A glutamate set between two leucines lay in the middle of the helical surface studied here, part of a helix-turn-helix transcriptional regulator from Bacilli. The binder was an antibody Fv. The binding effects described below, like the structures behind them, were computed rather than measured.

Target: MAKICPRGFQPEDLEKPTPLLHLLYTQNILQGRWKLLILDFLAKGPQRFSQLQRHLGNLSQGSLTKQLKEMEADGLLQKEIYPQVPPRVDYQLTHKGRDLLPILELMVAYGQAHMPAVEDRENNQRP

Starting design: VH: QVQLKQSGPGLVQPGGSLSITCTVSGFSLDDYFMHWVRQSPGKGLEWLGVILVSGGAIYNTPFTSRLSINKDNSKSQVFFKMNSLQSNDTAIYYCARFPFLYVGNSAYWGQGTLVTVSA VL: DIQMTQSPVILSVSPGERVSFSCRASQSVFNLLHWYQQRTNGSPRLLIKYATTLESGIPSRFSGSGSGTDFTLSINSVESEDIADYYCQQSVGYTSTFGAGTKLELK

Predicted complex (target, then binder):
Amino acid sequence: MAKICPRGFQPEDLEKPTPLLHLLYTQNILQGRWKLLILDFLAKGPQRFSQLQRHLGNLSQGSLTKQLKEMEADGLLQKEIYPQVPPRVDYQLTHKGRDLLPILELMVAYGQAHMPAVEDRENNQRP
Amino acid sequence: QVQLKQSGPGLVQPGGSLSITCTVSGFSLDDYFMHWVRQSPGKGLEWLGVILVSGGAIYNTPFTSRLSINKDNSKSQVFFKMNSLQSNDTAIYYCARFPFLYVGNSAYWGQGTLVTVSA
Amino acid sequence: DIQMTQSPVILSVSPGERVSFSCRASQSVFNLLHWYQQRTNGSPRLLIKYATTLESGIPSRFSGSGSGTDFTLSINSVESEDIADYYCQQSVGYTSTFGAGTKLELK
Repeated sequence: MAKICPRGFQPEDLEKPTPLLHLLYTQNILQGRWKLLILDFLAKGPQRFSQLQRHLGNLSQGSLTKQLKEMEADGLLQKEIYPQVPPRVDYQLTHKGRDLLPILELMVAYGQAHMPAVEDRENNQRP
Repeated sequence: QVQLKQSGPGLVQPGGSLSITCTVSGFSLDDYFMHWVRQSPGKGLEWLGVILVSGGAIYNTPFTSRLSINKDNSKSQVFFKMNSLQSNDTAIYYCARFPFLYVGNSAYWGQGTLVTVSA
Repeated sequence: DIQMTQSPVILSVSPGERVSFSCRASQSVFNLLHWYQQRTNGSPRLLIKYATTLESGIPSRFSGSGSGTDFTLSINSVESEDIADYYCQQSVGYTSTFGAGTKLELK
């Protein structure tokens, strides 16, 4: 509840479903620099912590752990633990998490249509 | 190899109900949305709805009151049910998987199920 | 709802000719536009995905262009096996709509 309610909103303002309430919910579960990127990478399939860390560049182990715990608490991803020595832990999207992927597809399409010309960025691009 | 196999053709009386089962192989319903589309001579290809990975469904507005899409991931089956059929519901009904950036960047369609609403 | 308008309704051409199919959207669909071929008694077959990308296994005589609201499918040299109906599809978000189709005939 507190995570959804922006500053200045009263609890009674959020008692009835509105388009704004639905938007605030989705905004809150996607907040920050990293969660969209984590969703994008996990869309390809289960990933180990080290694969996520490498994909995200210089993100510290502590920061990545925080992001993954928040996303797990929001029901977007889960761990798969394989009984071996040492234990293997994969992260993967839940069904709820996978339901977000059409939004990411549209964000990519928006970026493709509106991002400034490549020469302004000197060939700085990622596939 | 990816396949979508639909249950066979149906003859429905006016006011009756239609049920079609789409059985999929070569991929998991845990990873892919499944769509339903019908085709008639008068209206061409008409999108009816989608079932999400979570099992939630989104329906084309005219069908919201009489269409239900469900699935059983463990059986690799998607279930299409439509009520209150009339003669203008005569069509070929398809289950389909559409192109998608993140998973399954191709399309696959069932063989179609001819549904005739008797006059 | 996003409306997809295809033109013309019928294209009549001779073998070897270049042909183009038009698809217009009532609002921007970005590049989320796909082209299908449907032969008599067949299911739709994906030809072009994301406006311009040729699907694996589709002959190189097929090509797609456009973005936003205006899209074109082209066959640079029509063959007899290309006789079919052609449909565009938008896939913005969770829903989809199709154009009414263009029938390709040989003269």

Heavy-chain residues carry the prefix H:, light-chain residues L:, and target residues none, with numbering sequential along each chain. Initially, the heavy chain covered the stretch from H95 to V108 and reached D40 and A43, while the light chain extended to A113. Both met the central glutamate, E105. Each variant was built from and compared with the working design, the best up to that point.

The first variant combined H:F33Y, L:Y50R and L:G93A. H:F33 had rested on D99 and P102, L:Y50 had hydrogen-bonded to E105, and L:G93 had grazed P102. It came out far behind in the prediction. H:Y33 added hydrogen bonds to D99 and the R98 backbone, and L:A93 changed little, but L:R50 held no steady contact despite a charge suited to E105. Losing the tyrosine's hydrogen bond may have outweighed the gains.

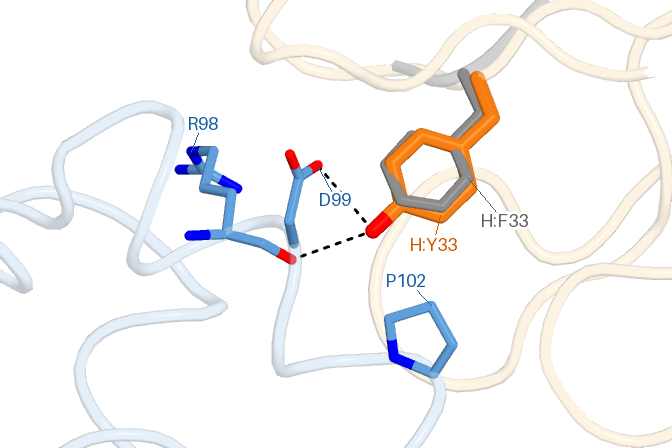
H:F33Y beside R98, D99 and P102, with the old side chain in gray, the new one in orange and target residues in blue. Here and below, any dashes link polar atoms that lie close in one sampled model; the description keeps to bonds found in a majority of the models.

H:D31N, H:L52V and L:G93L altered a salt bridge to R98, a contact with D99 and the glycine near P102, respectively. The calculation disfavored this combination. H:N31 made a neutral hydrogen bond to R98, the smaller H:V52 still touched D99, and L:L93 reached I103 and L106. The added hydrophobic contact was not enough, though no single substitution could be blamed.

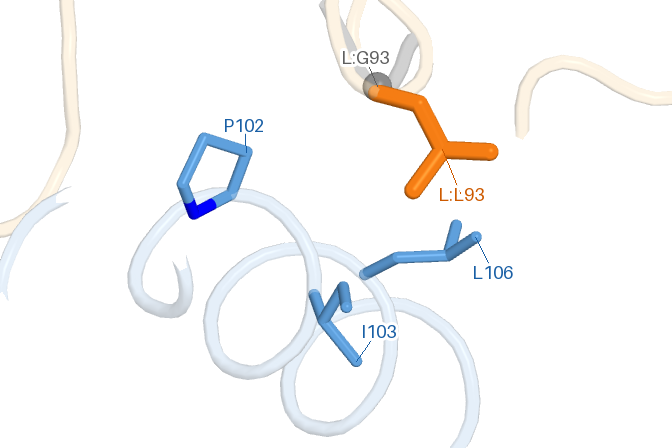
L:G93L with P102, I103 and L106.

Another variant carried H:L101R, L:V92L and L:Y94L. H:L101 had lain against E105 and V108, its backbone bonded to E105, and L:V92 had touched L106. L:Y94 had covered P102 and I103 while hydrogen-bonding to the D99 backbone. The result was expected to be a much weaker binder. H:R101 and L:L92 preserved their predecessors' contacts, but L:L94 kept only P102, and H:Y102 lost its packing against D40. Leucine lacks tyrosine's reach and hydroxyl, making L:Y94L a plausible culprit.

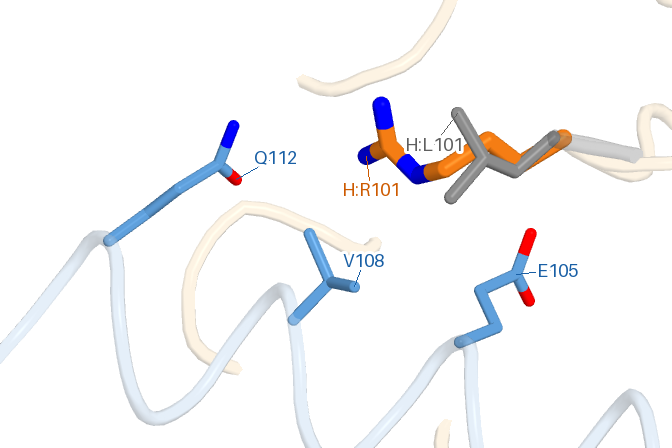
H:L101R with E105, V108 and Q112.

L:S91R was tested alone, at a CDR-L3 serine that only brushed E105. By the model, this variant was more likely to bind, and it became the working design. The long, positive side chain formed a salt bridge with E105, which probably explained the gain. Since L:R50 had made no such bridge, placement appeared to matter as well as charge.

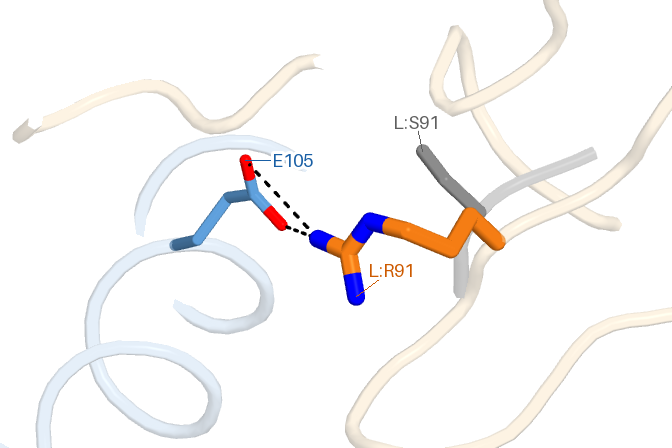
L:S91R with E105.

H:F100L, L:F30I and L:Y94N replaced aromatic residues. H:F100 had sat on L101, P102 and E105, L:F30 had spanned L106, A109, Y110 and A113, and L:Y94 had linked D99, P102 and I103. Together they were expected to hurt substantially. H:L100 kept its partners, but L:I30 retained only A109 and L:N94 scarcely reached P102. Nearby, H:L101 traded V108 for L104, and H:Y102 lost A43 and L101. The smaller light-chain residues probably left too much hydrophobic surface uncovered.

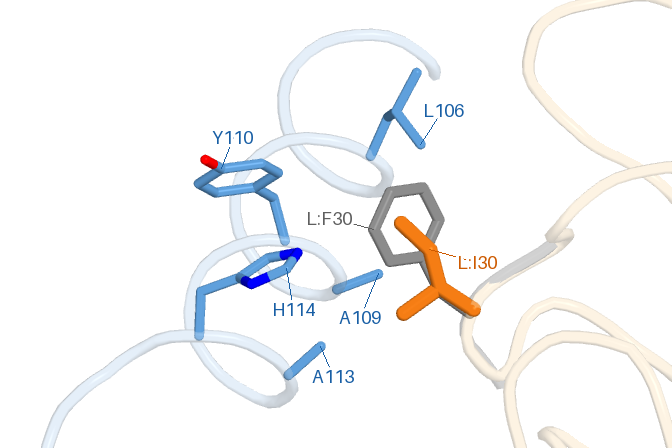
L:F30I with L106, A109, Y110, A113 and H114.

H:S54R, H:F100Y and L:Y50F followed. H:S54 had touched H95 and bonded to D99 through both backbone and side chain, H:F100 had covered L101, P102 and E105, and L:Y50 had offered E105 its hydroxyl. This variant came out behind in the prediction. H:R54 lost the side-chain bond to D99 and brought a positive charge close to K96. H:Y100 retained only P102, and L:F50, lacking a hydroxyl, made little contact with E105. Any of these changes could have contributed.

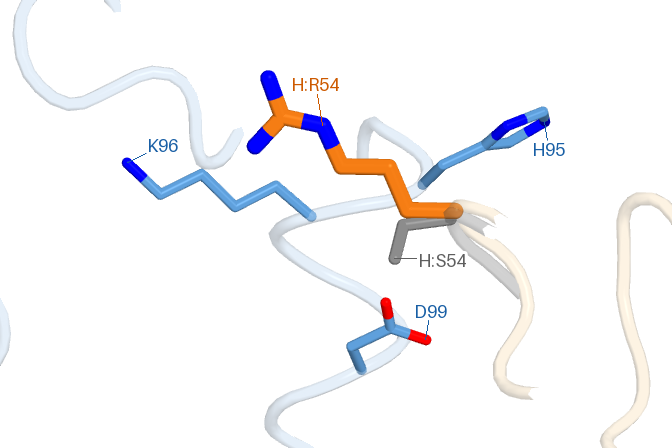
H:S54R with H95, K96 and D99.

L:F30Y added a hydroxyl to the ring lying across L106, A109, Y110 and A113. Predicted binding was essentially unchanged, and the working design was retained. Tyrosine touched the same residues, suggesting that the ring did the work and the hydroxyl was merely tolerated.

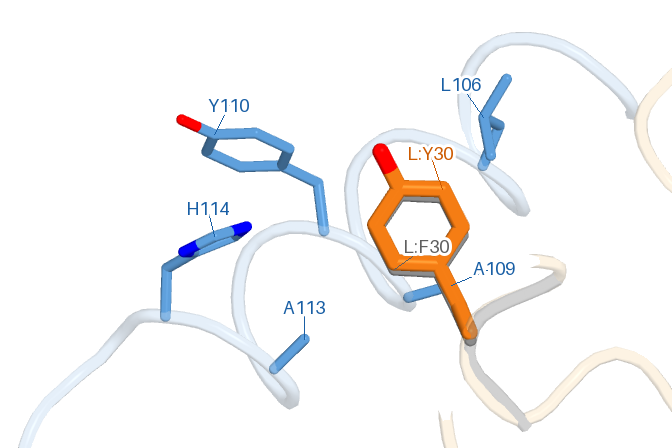
L:F30Y with L106, A109, Y110, A113 and H114.

L:F30Y was then combined with H:D31I and H:V103S. Besides the ring on the L106 to A113 patch, this altered the salt bridge from H:D31 to R98 and a valine in marginal contact with A43 and R98. The calculation favored the variant, and all three substitutions were carried forward. H:I31 packed against R98, presumably along its aliphatic portion, H:S103 had no persistent contact, and L:Y30 covered the same patch. Because L:F30Y alone had been neutral, the gain probably involved one or both heavy-chain substitutions. The R98 salt bridge appeared dispensable.

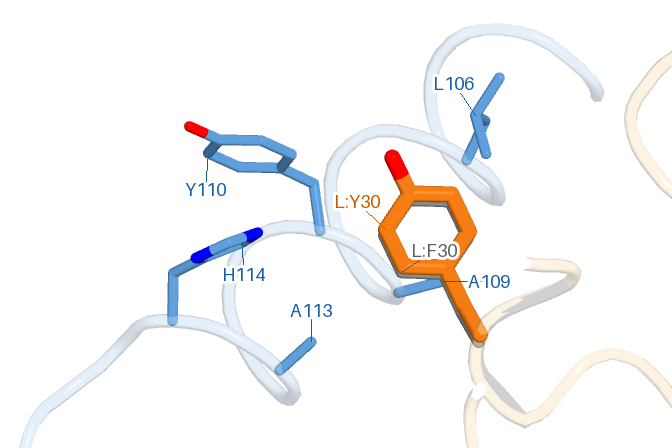
L:F30Y, as part of the combination, with L106, A109, Y110, A113 and H114.

H:I58V, H:G104D and H:N105G changed residues that had no steady contact with the target. The variant came out level in the prediction and was not adopted. The new residues also stayed off the target, and the loss of H:Y102 packing against E105 carried no apparent net cost.

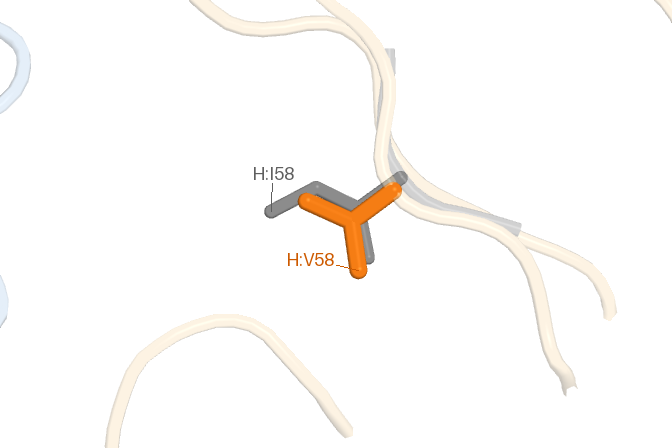
H:I58V, with no target residue close enough to be drawn.

H:N105G was examined by itself, removing a CDR-H3 side chain that did not engage the target. It was expected neither to help nor to hurt, and was set aside. The glycine made no lasting contact either, consistent with a position outside the interface.

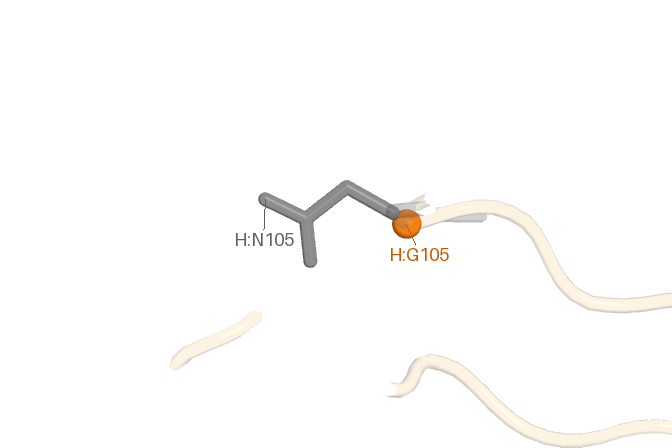
H:N105G, with no target residue near enough to show.

H:F100Y, H:L101N and L:G93M were introduced together. The phenylalanine had contacted L101, P102 and E105, the leucine E105 and V108, and the glycine only the edge of P102. The model made this variant far less likely to bind. H:Y100 again kept only P102, while H:N101 preserved the backbone bond to E105 but lost the side-chain packing. L:M93 reached I103 and L106, which apparently could not offset the hydrophobic contact lost from CDR-H3.

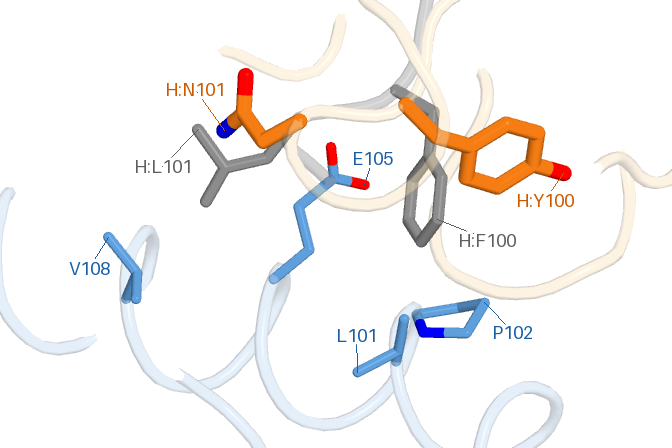
H:F100Y and H:L101N with L101, P102, E105 and V108.

H:I58V alone shortened a CDR-H2 side chain that lay clear of the target. The calculation showed no real preference, so the working design stood. Valine likewise found no partner, which probably explained the indifference.

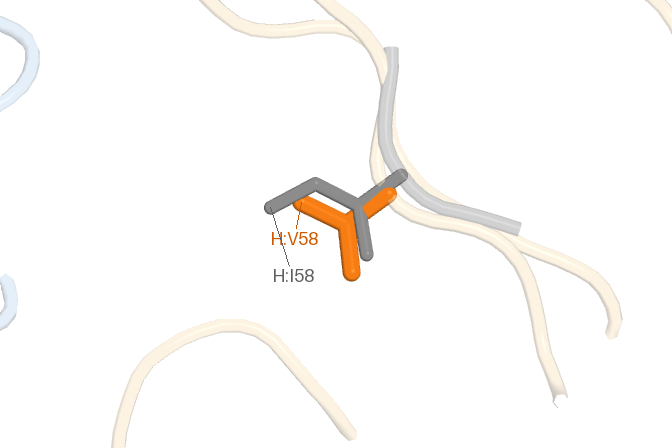
H:I58V, without any target residue in drawing range.

H:D30Y, H:V53R and L:Y30E affected both ends of the site. H:D30 had hydrogen-bonded to H95, H:V53 had packed against H95 and R98 with a backbone bond to D99, and L:Y30 had covered the L106 to A113 patch. A much weaker binder was expected from this set. The model could not place the variant reliably, so its contacts were unknown. An arginine beside R98 and a glutamate on a hydrophobic patch were both plausible liabilities.

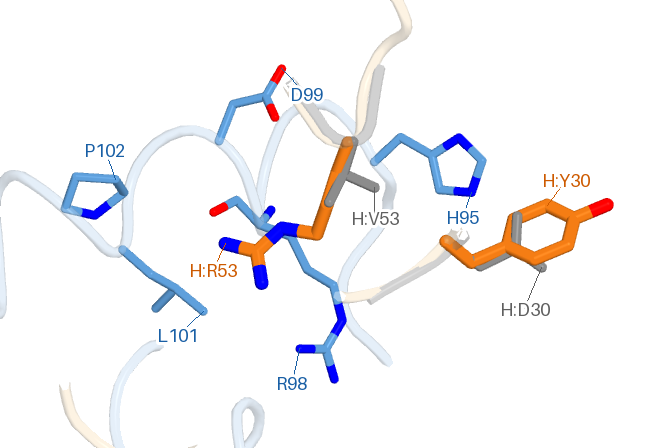
H:V53R and H:D30Y, superimposed on the earlier design's pose, with H95, R98, D99, L101 and P102.

H:G56K and H:G104D, at glycines without steady target contact, were joined with L:L32I, at a leucine resting on E105 and A109. This variant came out ahead in the prediction and became the working design. H:K56 and H:D104 remained off the target, L:I32 kept the same partners, and L:Y50 now packed against E105 as well as hydrogen-bonding to it. A closer fit around the glutamate may have helped, but the contacts did not reveal which substitution was responsible.

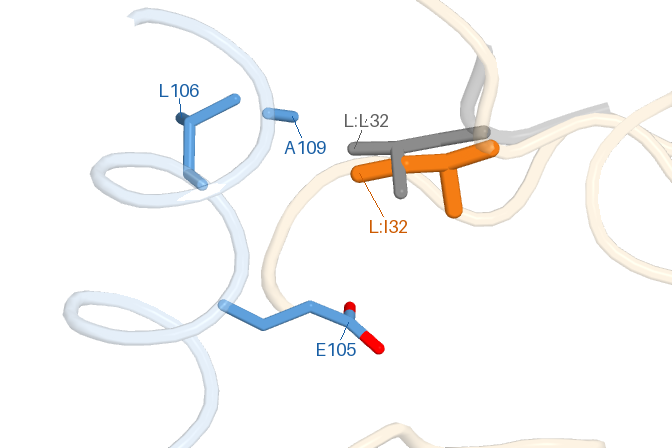
L:L32I with E105, L106 and A109.

This was the best design overall, carrying H:D31I, H:G56K, H:V103S, H:G104D, L:F30Y, L:L32I and L:S91R. It was expected to be a much stronger binder than the starting design, and its interface was modelled with confidence.

Final design: VH: QVQLKQSGPGLVQPGGSLSITCTVSGFSLDIYFMHWVRQSPGKGLEWLGVILVSGKAIYNTPFTSRLSINKDNSKSQVFFKMNSLQSNDTAIYYCARFPFLYSDNSAYWGQGTLVTVSA VL: DIQMTQSPVILSVSPGERVSFSCRASQSVYNILHWYQQRTNGSPRLLIKYATTLESGIPSRFSGSGSGTDFTLSINSVESEDIADYYCQQRVGYTSTFGAGTKLELK

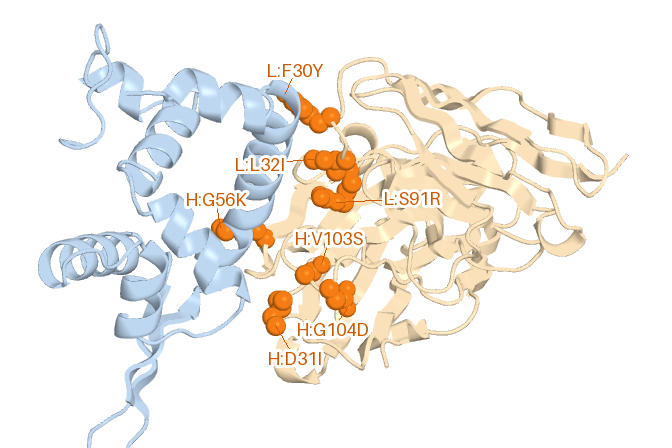
The final complex, with the target in pale blue, the binder in pale orange and side chains that differ from the start as orange spheres.

Taken together, the predictions favored surrounding E105 with an arginine at L:91, a tyrosine hydroxyl at L:50 and the backbone of H:101. Only the arginine's benefit was isolated. On the neighboring hydrophobic surface they favored phenylalanine at H:100, leucine at H:101, tyrosine at L:94 over P102 and I103, and either phenylalanine or tyrosine at L:30. H:Y102, which reached D40 and A43, was never varied. Near H95, R98 and D99, the favored design used compact residues, H:V53 and H:S54, and accepted a hydrophobic one at H:31.

The calculation disfavored combinations that removed the aromatic rings at L:30 or L:94, took the hydroxyl from L:50, placed tyrosine at H:100 or a polar residue at H:101, or brought arginine close to K96 and R98. Extra bulk at L:93 appeared only in disfavored variants, while the substitutions at H:58 and H:105 made no predicted difference.